# An antibody Fv against ribosomal protein bL17

The target is bL17, a protein of the large ribosomal subunit, from Flavobacteriales incertae sedis. All structures and binding effects described here are computed, not measured.

Target sequence: MRHKKKINHLGRKVGHRKNLIANMACSLITNKSNSINTTLSKAKELRKFIEPLFTISKNNNTHSHRILFSYLKSKFAIYHLFKNITPKIIERYGGYTRIIKIGSRLGDGAKTAIIELVV

Starting Fv: VH: EVQLVESGGGVVQPGRSLRLSCAASGFILSDSYMHWVRQAPGKGLEWVAVIIGVLGFTYYADSVKGRFTISRDNSKSTLYLQMNNLRAEDTAVYYCARNGYVYRGGRYIQGYFIHYWGQGTLVTVSS VL: QSVLTQPPSVSAAPGQKVTISCSGSSSNIGSGRVSWYQQLPGTAPKLLIYDNSRRPSGIPDRFSGSKSGTSATLGITGLQTGDEADYYCGTREKNKMHLVFGGGTKLTVL

Predicted structure:
């Protein structure tokens, strides 16, 4: 996707997409199941967004915290990431999530999937 | 070079307290996962506690939870173990230990195993 | 009692091969990664093996590690008198930050 069109005209469209993915990442981190039901497209985008952040979170230093905040925008989610996710992922070295394809929705036919933490 | 030097061990009576120190050098203490591990004379290794990362989350073995506190002073590069209400079964050599990293995909990623050990300090709890 | 079970002792002659077993459960070895530590008499432990089978710098390739199911094995070939030590396996408890160790195995080189 070219950022030029969204930045030049509305700016908010680029920020809205970034915020959407960041909000989904925070939900994955904080919900009890560590699992999200969404479209396959959004699940793939979320995986690309969150997998590097899980690796960064394991170093758990001031620099890592600053990077995580720049992406997640939520101190609550970062606290949960360090406190609750670390015991689940500390001995993984990538491949922290998986996507399970469910099928198409009846209304619009969009492909749906679950993205979840691999424990 | 990573170095860990424990101090503060000694002989104490049951019910008393003792504070162990570990002088750390060659790395940034606040960036590290740091452990205490103990070994009773003639016995095996027993994990005691860990402190992780810049936010300083702590976890304890059930045998010491509520009595021991792991902490650190990053400005002094020093790890501590405050041991309260000591018992005979706490008699052991106490090791300060640093968690190891795994190299994968061109980068170092935090693992969960002990890479560096101090020389240990003996704590004896006896009447 | 140790969560991980190791034989109390093993022995072999110089130049021979020995293996040391470590038995656990699905909640530790079965879900975590195994490390091995050597403790020479009167010294602190030293890391021999991590991540099931990897050697840190300075550990010769005659030391090897493997994991299968809920068990792990340390192998030592070309046994030397300097290998006489206590050997411990270690792993993490599933979904916890707790490390657990085996009871230790004393290796005697005859």
């Amino acid at each position: 996707m070219r950022h030029k069109k969204k930045i030049n005209h509305l700016g908010r469209k680029v920020g809205h997409r970034k915020n959407l993915i960041a909000n989904m990442a925070c939900s994955l981190i904080t919900n009890k199941s560590n699992s999200i039901n969404t479209t396959l497209s959004k699940a793939k985008e979320l995986r690309k967004f969150i997998e590097p952040l899980f690796t960064i979170s394991k170093n758990n230093n001031t620099h890592s915290h600053r990077i995580l905040f720049s992406y997640l925008k939520s101190k609550f989610a970062i606290y949960h990431l360090f406190k609750n996710i670390t015991p689940k992922i500390i001995e993984r070295y990538g491949g922290y999530t998986r996507i399970i394809k469910i099928g198409s929705r009846l209304g619009d036919g969009a492909k749906t999937a679950i993205i979840e933490l691999v424990v | 070079e990573v170095q860990l030097v424990e101090s503060g061990g000694g002989v104490v009576q049951p019910g008393r307290s003792l504070r162990l120190s570990c002088a750390a050098s060659g790395f940034i203490l606040s960036d590290s996962y740091m452990h205490w591990v103990r070994q009773a004379p003639g016995k095996g290794l027993e994990w005691v506690a860990v402190i992780i990362g810049v936010l300083g989350f702590t976890y304890y073995a059930d045998s010491v939870k509520g009595r021991f506190t792991i902490s650190r002073d990053n400005s002094k590069s020093t790890l501590y173990l405050q041991m309260n209400n000591l018992r005979a079964e706490d008699t052991a050599v106490y090791y300060c230990a640093r968690n190891g990293y795994v190299y994968r995909g061109g980068r170092y990623i935090q693992g969960y195993f002990i890479h560096y050990w101090g020389q240990g300090t003996l704590v004896t709890v006896s009447s | 009692q140790s969560v991980l079970t190791q034989p109390p002792s093993v022995s072999a002659a110089p130049g021979q091969k020995v293996t040391i077993s470590c038995s656990g459960s699905s909640s530790n070895i079965g879900s975590g990664r195994v490390s091995w530590y050597q403790q020479l008499p009167g010294t602190a432990p030293k890391l021999l093996i991590y991540d099931n089978s990897r050697r840190p710098s300075g550990i010769p390739d005659r030391f090897s590690g493997s994991k299968s199911g809920t068990s792990a094995t340390l192998g030592i070939t070309g046994l030397q008198t300097g290998d006489e030590a206590d050997y411990y396996c270690g792993t993490r408890e599933k979904n916890k930050m707790h490390l657990v160790f085996g009871g230790g195995t004393k290796l005697t080189v005859l």

The prefixes H: and L: mark the antibody's heavy and light chains, each numbered sequentially rather than by an antibody convention. Unprefixed residues belong to the target.

The starting design sits across helices and neighboring loops. CDR-H2 lies against N60, N61 and a helical face bearing Y79, F82 and K83, while H:Y33 and CDR-H3 reach K58, I90 and Y93. The light chain meets T86, P87 and the loop around E91. Each mutant is made from the running best and compared with it.

## H:Y33L and H:Y108K

H:Y33, in CDR-H1, hydrogen-bonds to the K58 backbone and packs against I90, while H:Y108, in CDR-H3, only grazes N59. The predicted affinity of the double mutant roughly equals that of the running best, which stays. Leucine loses the hydrogen bond and merely brushes N60 and I90, and the lysine remains peripheral. The contacts do not explain why these losses cost so little.

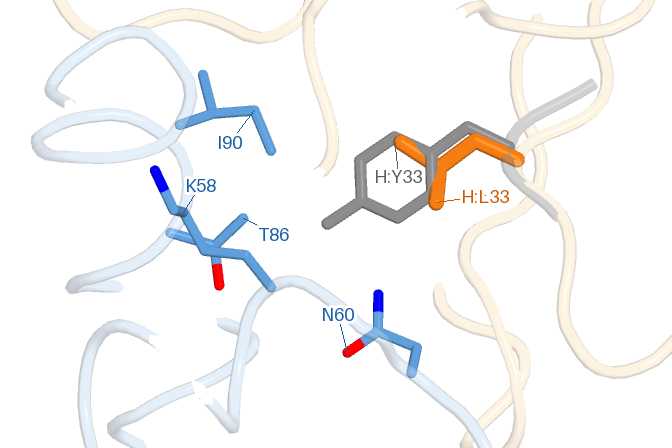
H:Y33L near K58, N60, T86 and I90, with the old side chain gray, the new one orange and target residues blue. The close-ups each come from a single predicted structure, whose polar contacts are dashed; the text counts only contacts that most of the models share.

## H:Q110W

H:Q110, in CDR-H3, rests against K58. Our model suggests that tryptophan here severely hinders recognition, and the mutation is dropped. No reliable pose emerges, so the reason is uncertain, but a rigid indole may not fit where a slender, flexible amide does.

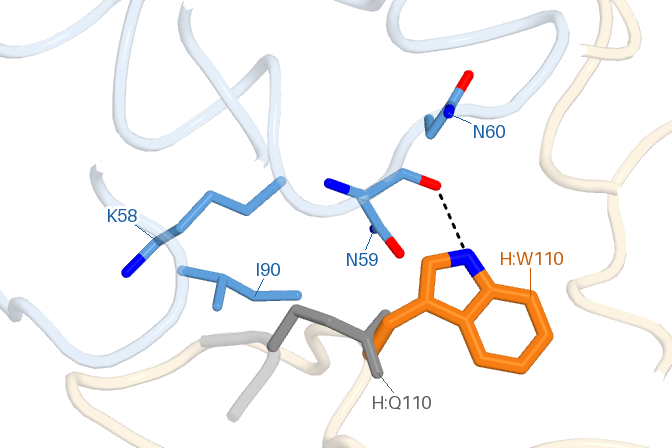
H:Q110W with K58, N59, N60 and I90.

## H:F57L and L:N95S

H:F57, in CDR-H2, lies on Y79, F82 and K83, and L:N95, in CDR-L3, skims P87 and K88. With both mutations present, predicted binding appears diminished, and the pair is discarded. Each new residue keeps its predecessor's partners. Elsewhere, hydrogen bonds form to T62 and N60, but heavy-chain packing against K58, I90 and Y93 thins. That shift may account for the decline, though neither mutation can be singled out.

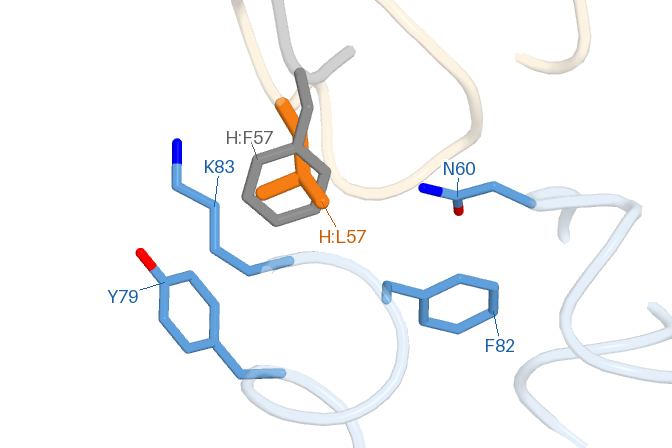
H:F57L with N60, Y79, F82 and K83.

## H:Y108F

H:Y108 makes only glancing contact with N59. The computed affinity with phenylalanine about matches that of the running best, so tyrosine remains. The new ring is just as marginal, suggesting that the hydroxyl contributes little.

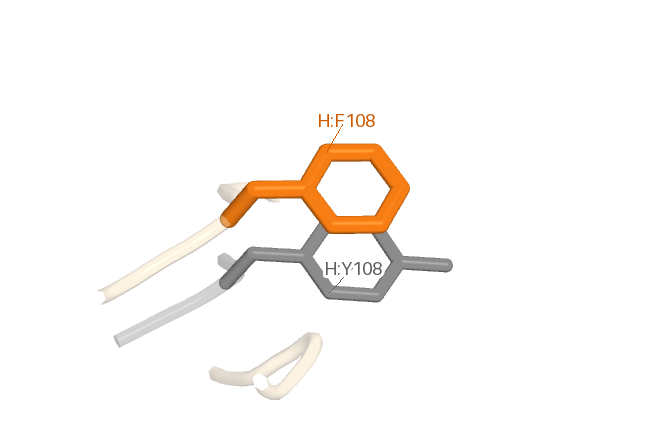
H:Y108F, with no target residue near enough to be drawn.

## H:R107L and L:R92N

H:R107, in CDR-H3, scarcely reaches T55. L:R92, in CDR-L3, hydrogen-bonds to the P87 backbone, lies along I90 and E91, and forms a salt bridge with E91. The model suggests that these mutations greatly impair recognition, and neither is kept. It cannot place the complex with confidence. Asparagine is plausibly too short to replace the arginine's contacts, but the effect of H:R107L is not separable.

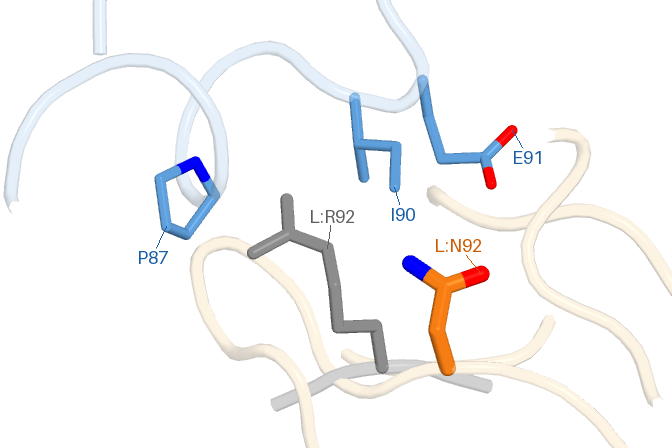
L:R92N with P87, I90 and E91.

## L:R92K

The same arginine, spanning P87, I90 and E91, now becomes lysine. In the presence of L:R92K, modelled binding appears enhanced, and this mutant becomes the running best. Lysine retains the backbone hydrogen bond and the packing, although the salt bridge disappears, as does the contact of H:Y112 with E91. No added contact explains the gain; perhaps the narrower amine fits more easily than a guanidinium group.

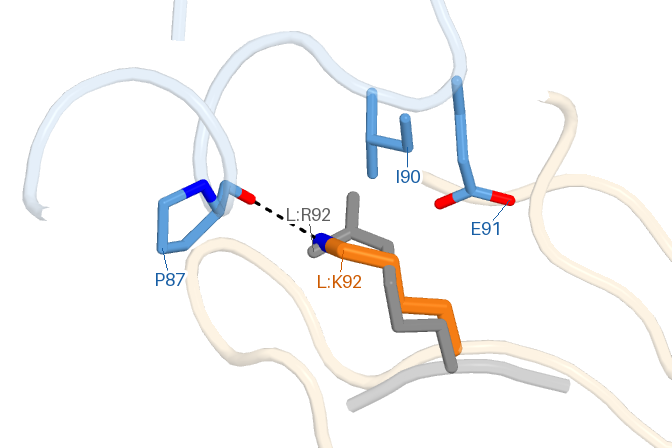
L:R92K with P87, I90 and E91.

## H:I52Y and H:F57L

In CDR-H2, H:I52 lightly touches N60, F82 and T86, while H:F57 covers Y79, F82 and K83. The predicted affinity conferred by the pair exceeds that of the running best, and both are carried forward. H:Y52 hydrogen-bonds to the F82 backbone and packs on T86, while H:L57 keeps the phenylalanine's partners. Nearby, H:V54 gains H65 and H:L55 gains Y79. The larger ring may fill spare space, with leucine making room. Since H:F57L also appears in a mutant that fares worse, its own worth is unresolved.

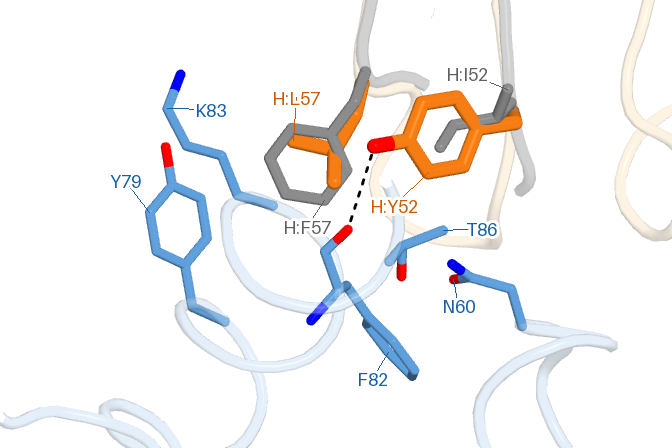
H:I52Y and H:F57L with N60, Y79, F82, K83 and T86.

## H:L55V

H:L55, in CDR-H2, sits against Y79 and F82. Our model suggests that valine leaves recognition essentially unchanged, and leucine stays. The shorter side chain keeps Y79 but loses F82, a loss possibly offset by new packing of H:Y33 on T86.

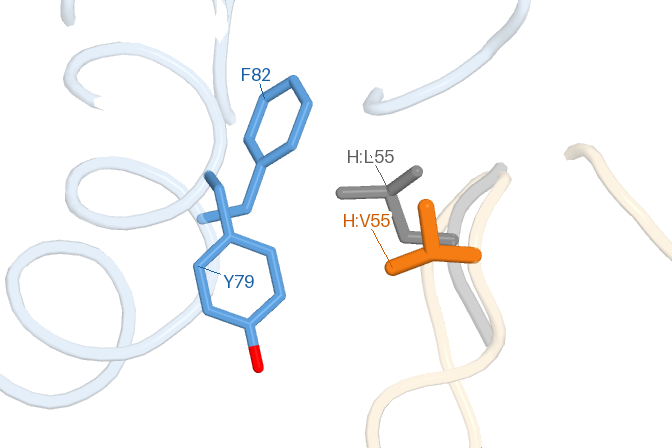
H:L55V with Y79 and F82.

## H:D31M and L:R33H

H:D31, in CDR-H1, contacts N61. L:R33, in CDR-L1, hydrogen-bonds with E91 and packs against E91 and Y93. With these mutations, computed binding appears weaker, and both are set aside. Methionine still meets N61, and histidine preserves the bonds to E91 but no longer reaches Y93. H:L55 also loses Y79 and F82. Reduced coverage of these aromatic rings is a likely cause, though it cannot be assigned to one mutation.

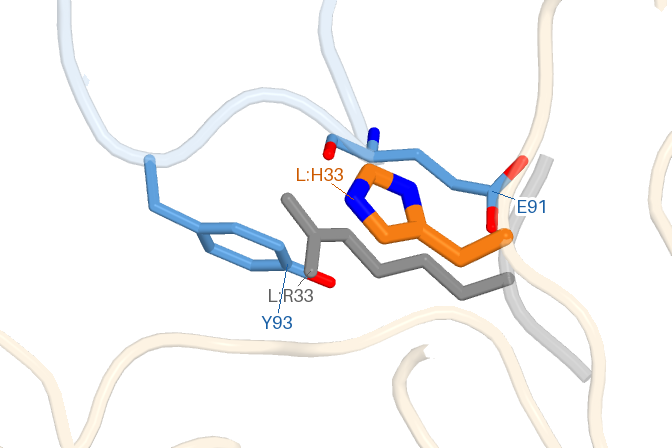
L:R33H with E91 and Y93.

## H:Y101Q and H:G111Y

Within CDR-H3, H:Y101 brushes N59, and H:G111 lies at the fringe of I90 and Y93. The double mutant's expected affinity trails that of the running best, so it goes no further. Glutamine finds no lasting partner. H:Y111 packs on Y93, but H:V54 loses H65 and H:Y112 loses E91. Either substitution could unsettle the loop enough to outweigh the added contact.

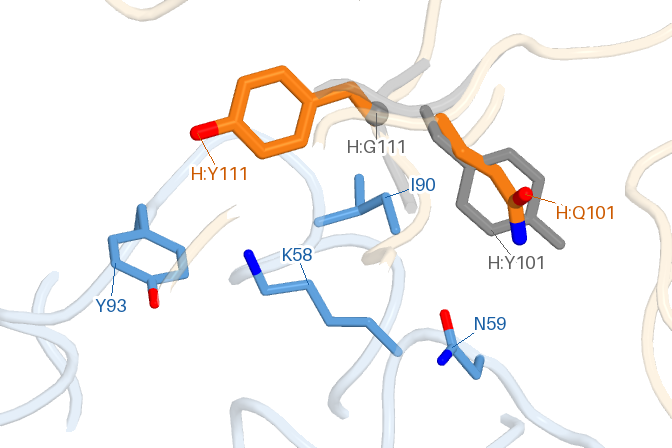
H:Y101Q and H:G111Y with K58, N59, I90 and Y93.

## H:L55Y and H:R104Y

H:L55 contacts Y79 and F82, and H:R104, in CDR-H3, leans on Y93. The model suggests that the two tyrosines enhance recognition, and both join the running best. H:Y55 keeps Y79 and F82 while adding packing and a hydrogen bond with H65. H:Y104 lies against T55 and Y93 and hydrogen-bonds to the backbone of Y93 and G94. L:D51 also engages Y93. Both sites appear to suit a ring tipped with a hydroxyl, although their separate contributions are unknown.

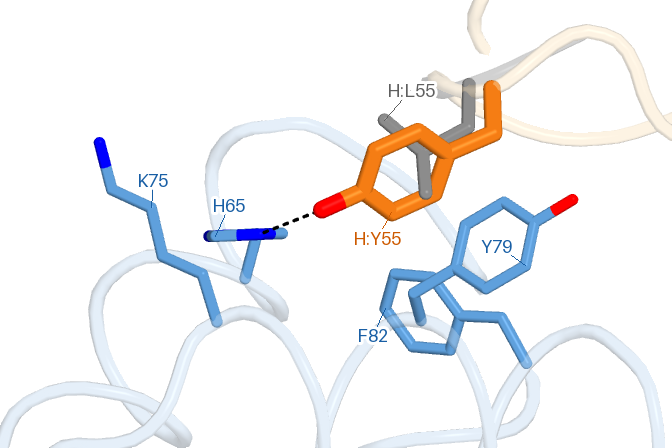
H:L55Y with H65, K75, Y79 and F82.

## L:G32A

L:G32, in CDR-L1, is only just in contact with E91. In the presence of alanine, predicted binding appears unaffected, and glycine is retained. The methyl group adds no real contact, consistent with a position at the rim.

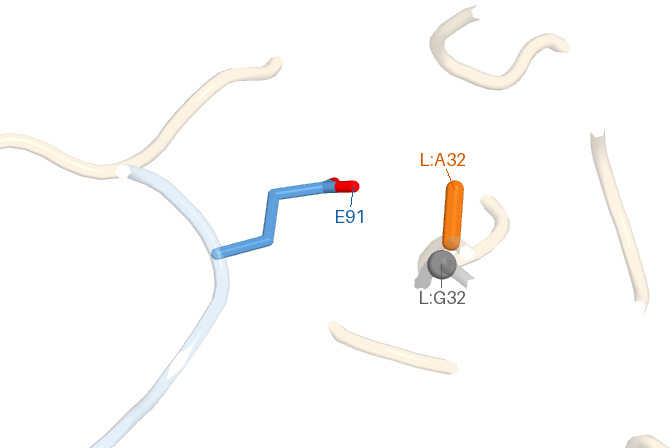
L:G32A with E91.

## H:Y52F and H:G111L

H:Y52 packs on N60 and hydrogen-bonds to the F82 backbone, while H:G111 grazes I90. The modelled affinity of this mutant is level with that of the running best, which stands. Phenylalanine keeps N60 but forfeits the hydrogen bond. H:L111 packs on E91, and the H:Y112 backbone bonds to that residue, while other contacts with Y93 and K88 lapse. Either the hydroxyl is dispensable or the gains mask its loss.

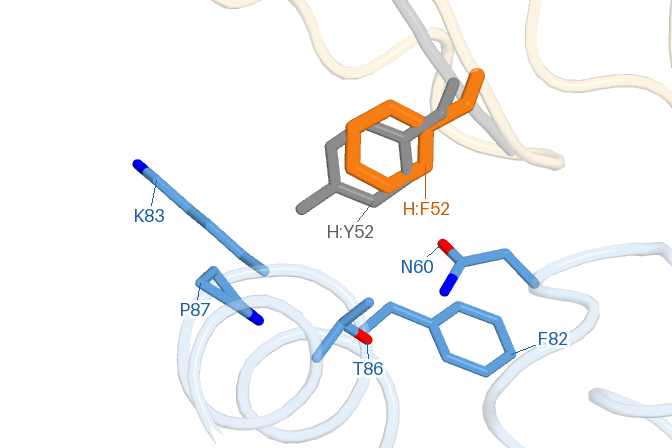
H:Y52F with N60, F82, K83, T86 and P87.

## H:Y59W and L:K92R

H:Y59, in CDR-H2, hydrogen-bonds to the K83 backbone, and L:K92 bonds to the P87 backbone while packing on P87, I90 and E91. Our model suggests that these mutations strongly hinder recognition, and both are rejected. Tryptophan hardly touches K83, and hydrogen bonds around K58 and N60 rearrange, with H:Y33 losing its hold on both. Arginine restores the E91 salt bridge, yet it has already fared worse than lysine. The bulky indole may compound that disadvantage.

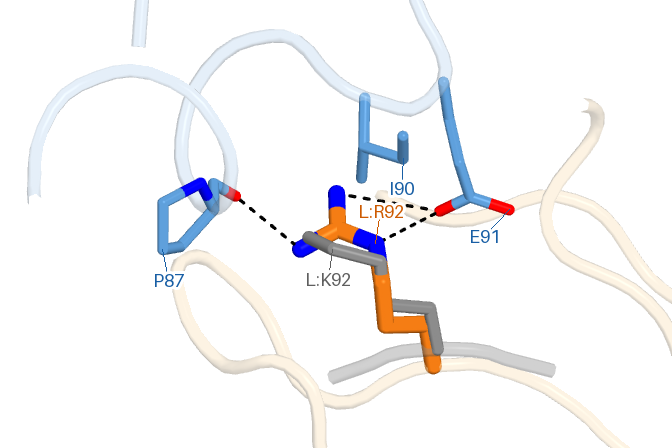
L:K92R with P87, I90 and E91.

## The resulting design

The overall best carries H:I52Y, H:L55Y, H:F57L, H:R104Y and L:R92K. It is predicted to bind far better than the starting design, with a confidently modelled interface.

Final Fv: VH: EVQLVESGGGVVQPGRSLRLSCAASGFILSDSYMHWVRQAPGKGLEWVAVIYGVYGLTYYADSVKGRFTISRDNSKSTLYLQMNNLRAEDTAVYYCARNGYVYYGGRYIQGYFIHYWGQGTLVTVSS VL: QSVLTQPPSVSAAPGQKVTISCSGSSSNIGSGRVSWYQQLPGTAPKLLIYDNSRRPSGIPDRFSGSKSGTSATLGITGLQTGDEADYYCGTKEKNKMHLVFGGGTKLTVL

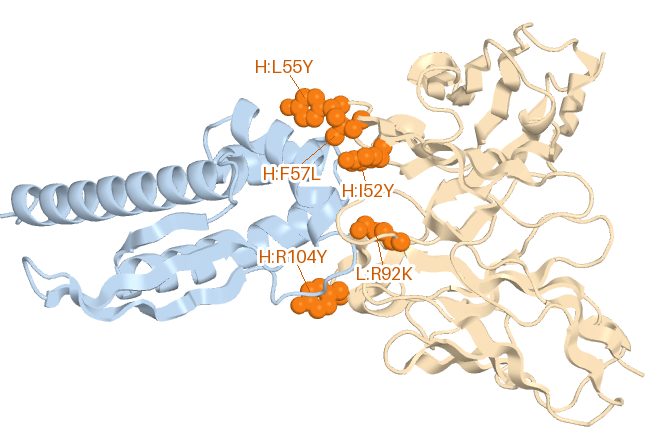
The whole final complex, with the target pale blue, the binder pale orange and side chains that differ from the start as orange spheres.

## What the target wants

The predictions favor covering the H65, Y79, F82 and K83 surface with tyrosines at H:52 and H:55, accompanied by leucine at H:57 and tyrosine at H:59. Around Y93 they favor tyrosine at H:104 and the long arginine at L:33. Most of these preferences come from paired mutations. The clearest single gain is lysine over arginine at L:92, which reaches the P87 backbone and packs on I90 and E91 without a salt bridge.

The rim positions H:108 and L:32 tolerate conservative changes. The predictions argue against tryptophan at H:110 beside K58 and, less certainly, against tryptophan at H:59 or a short side chain at L:92. Overall, they favor side chains that combine close packing with hydrogen bonds to the target's backbone.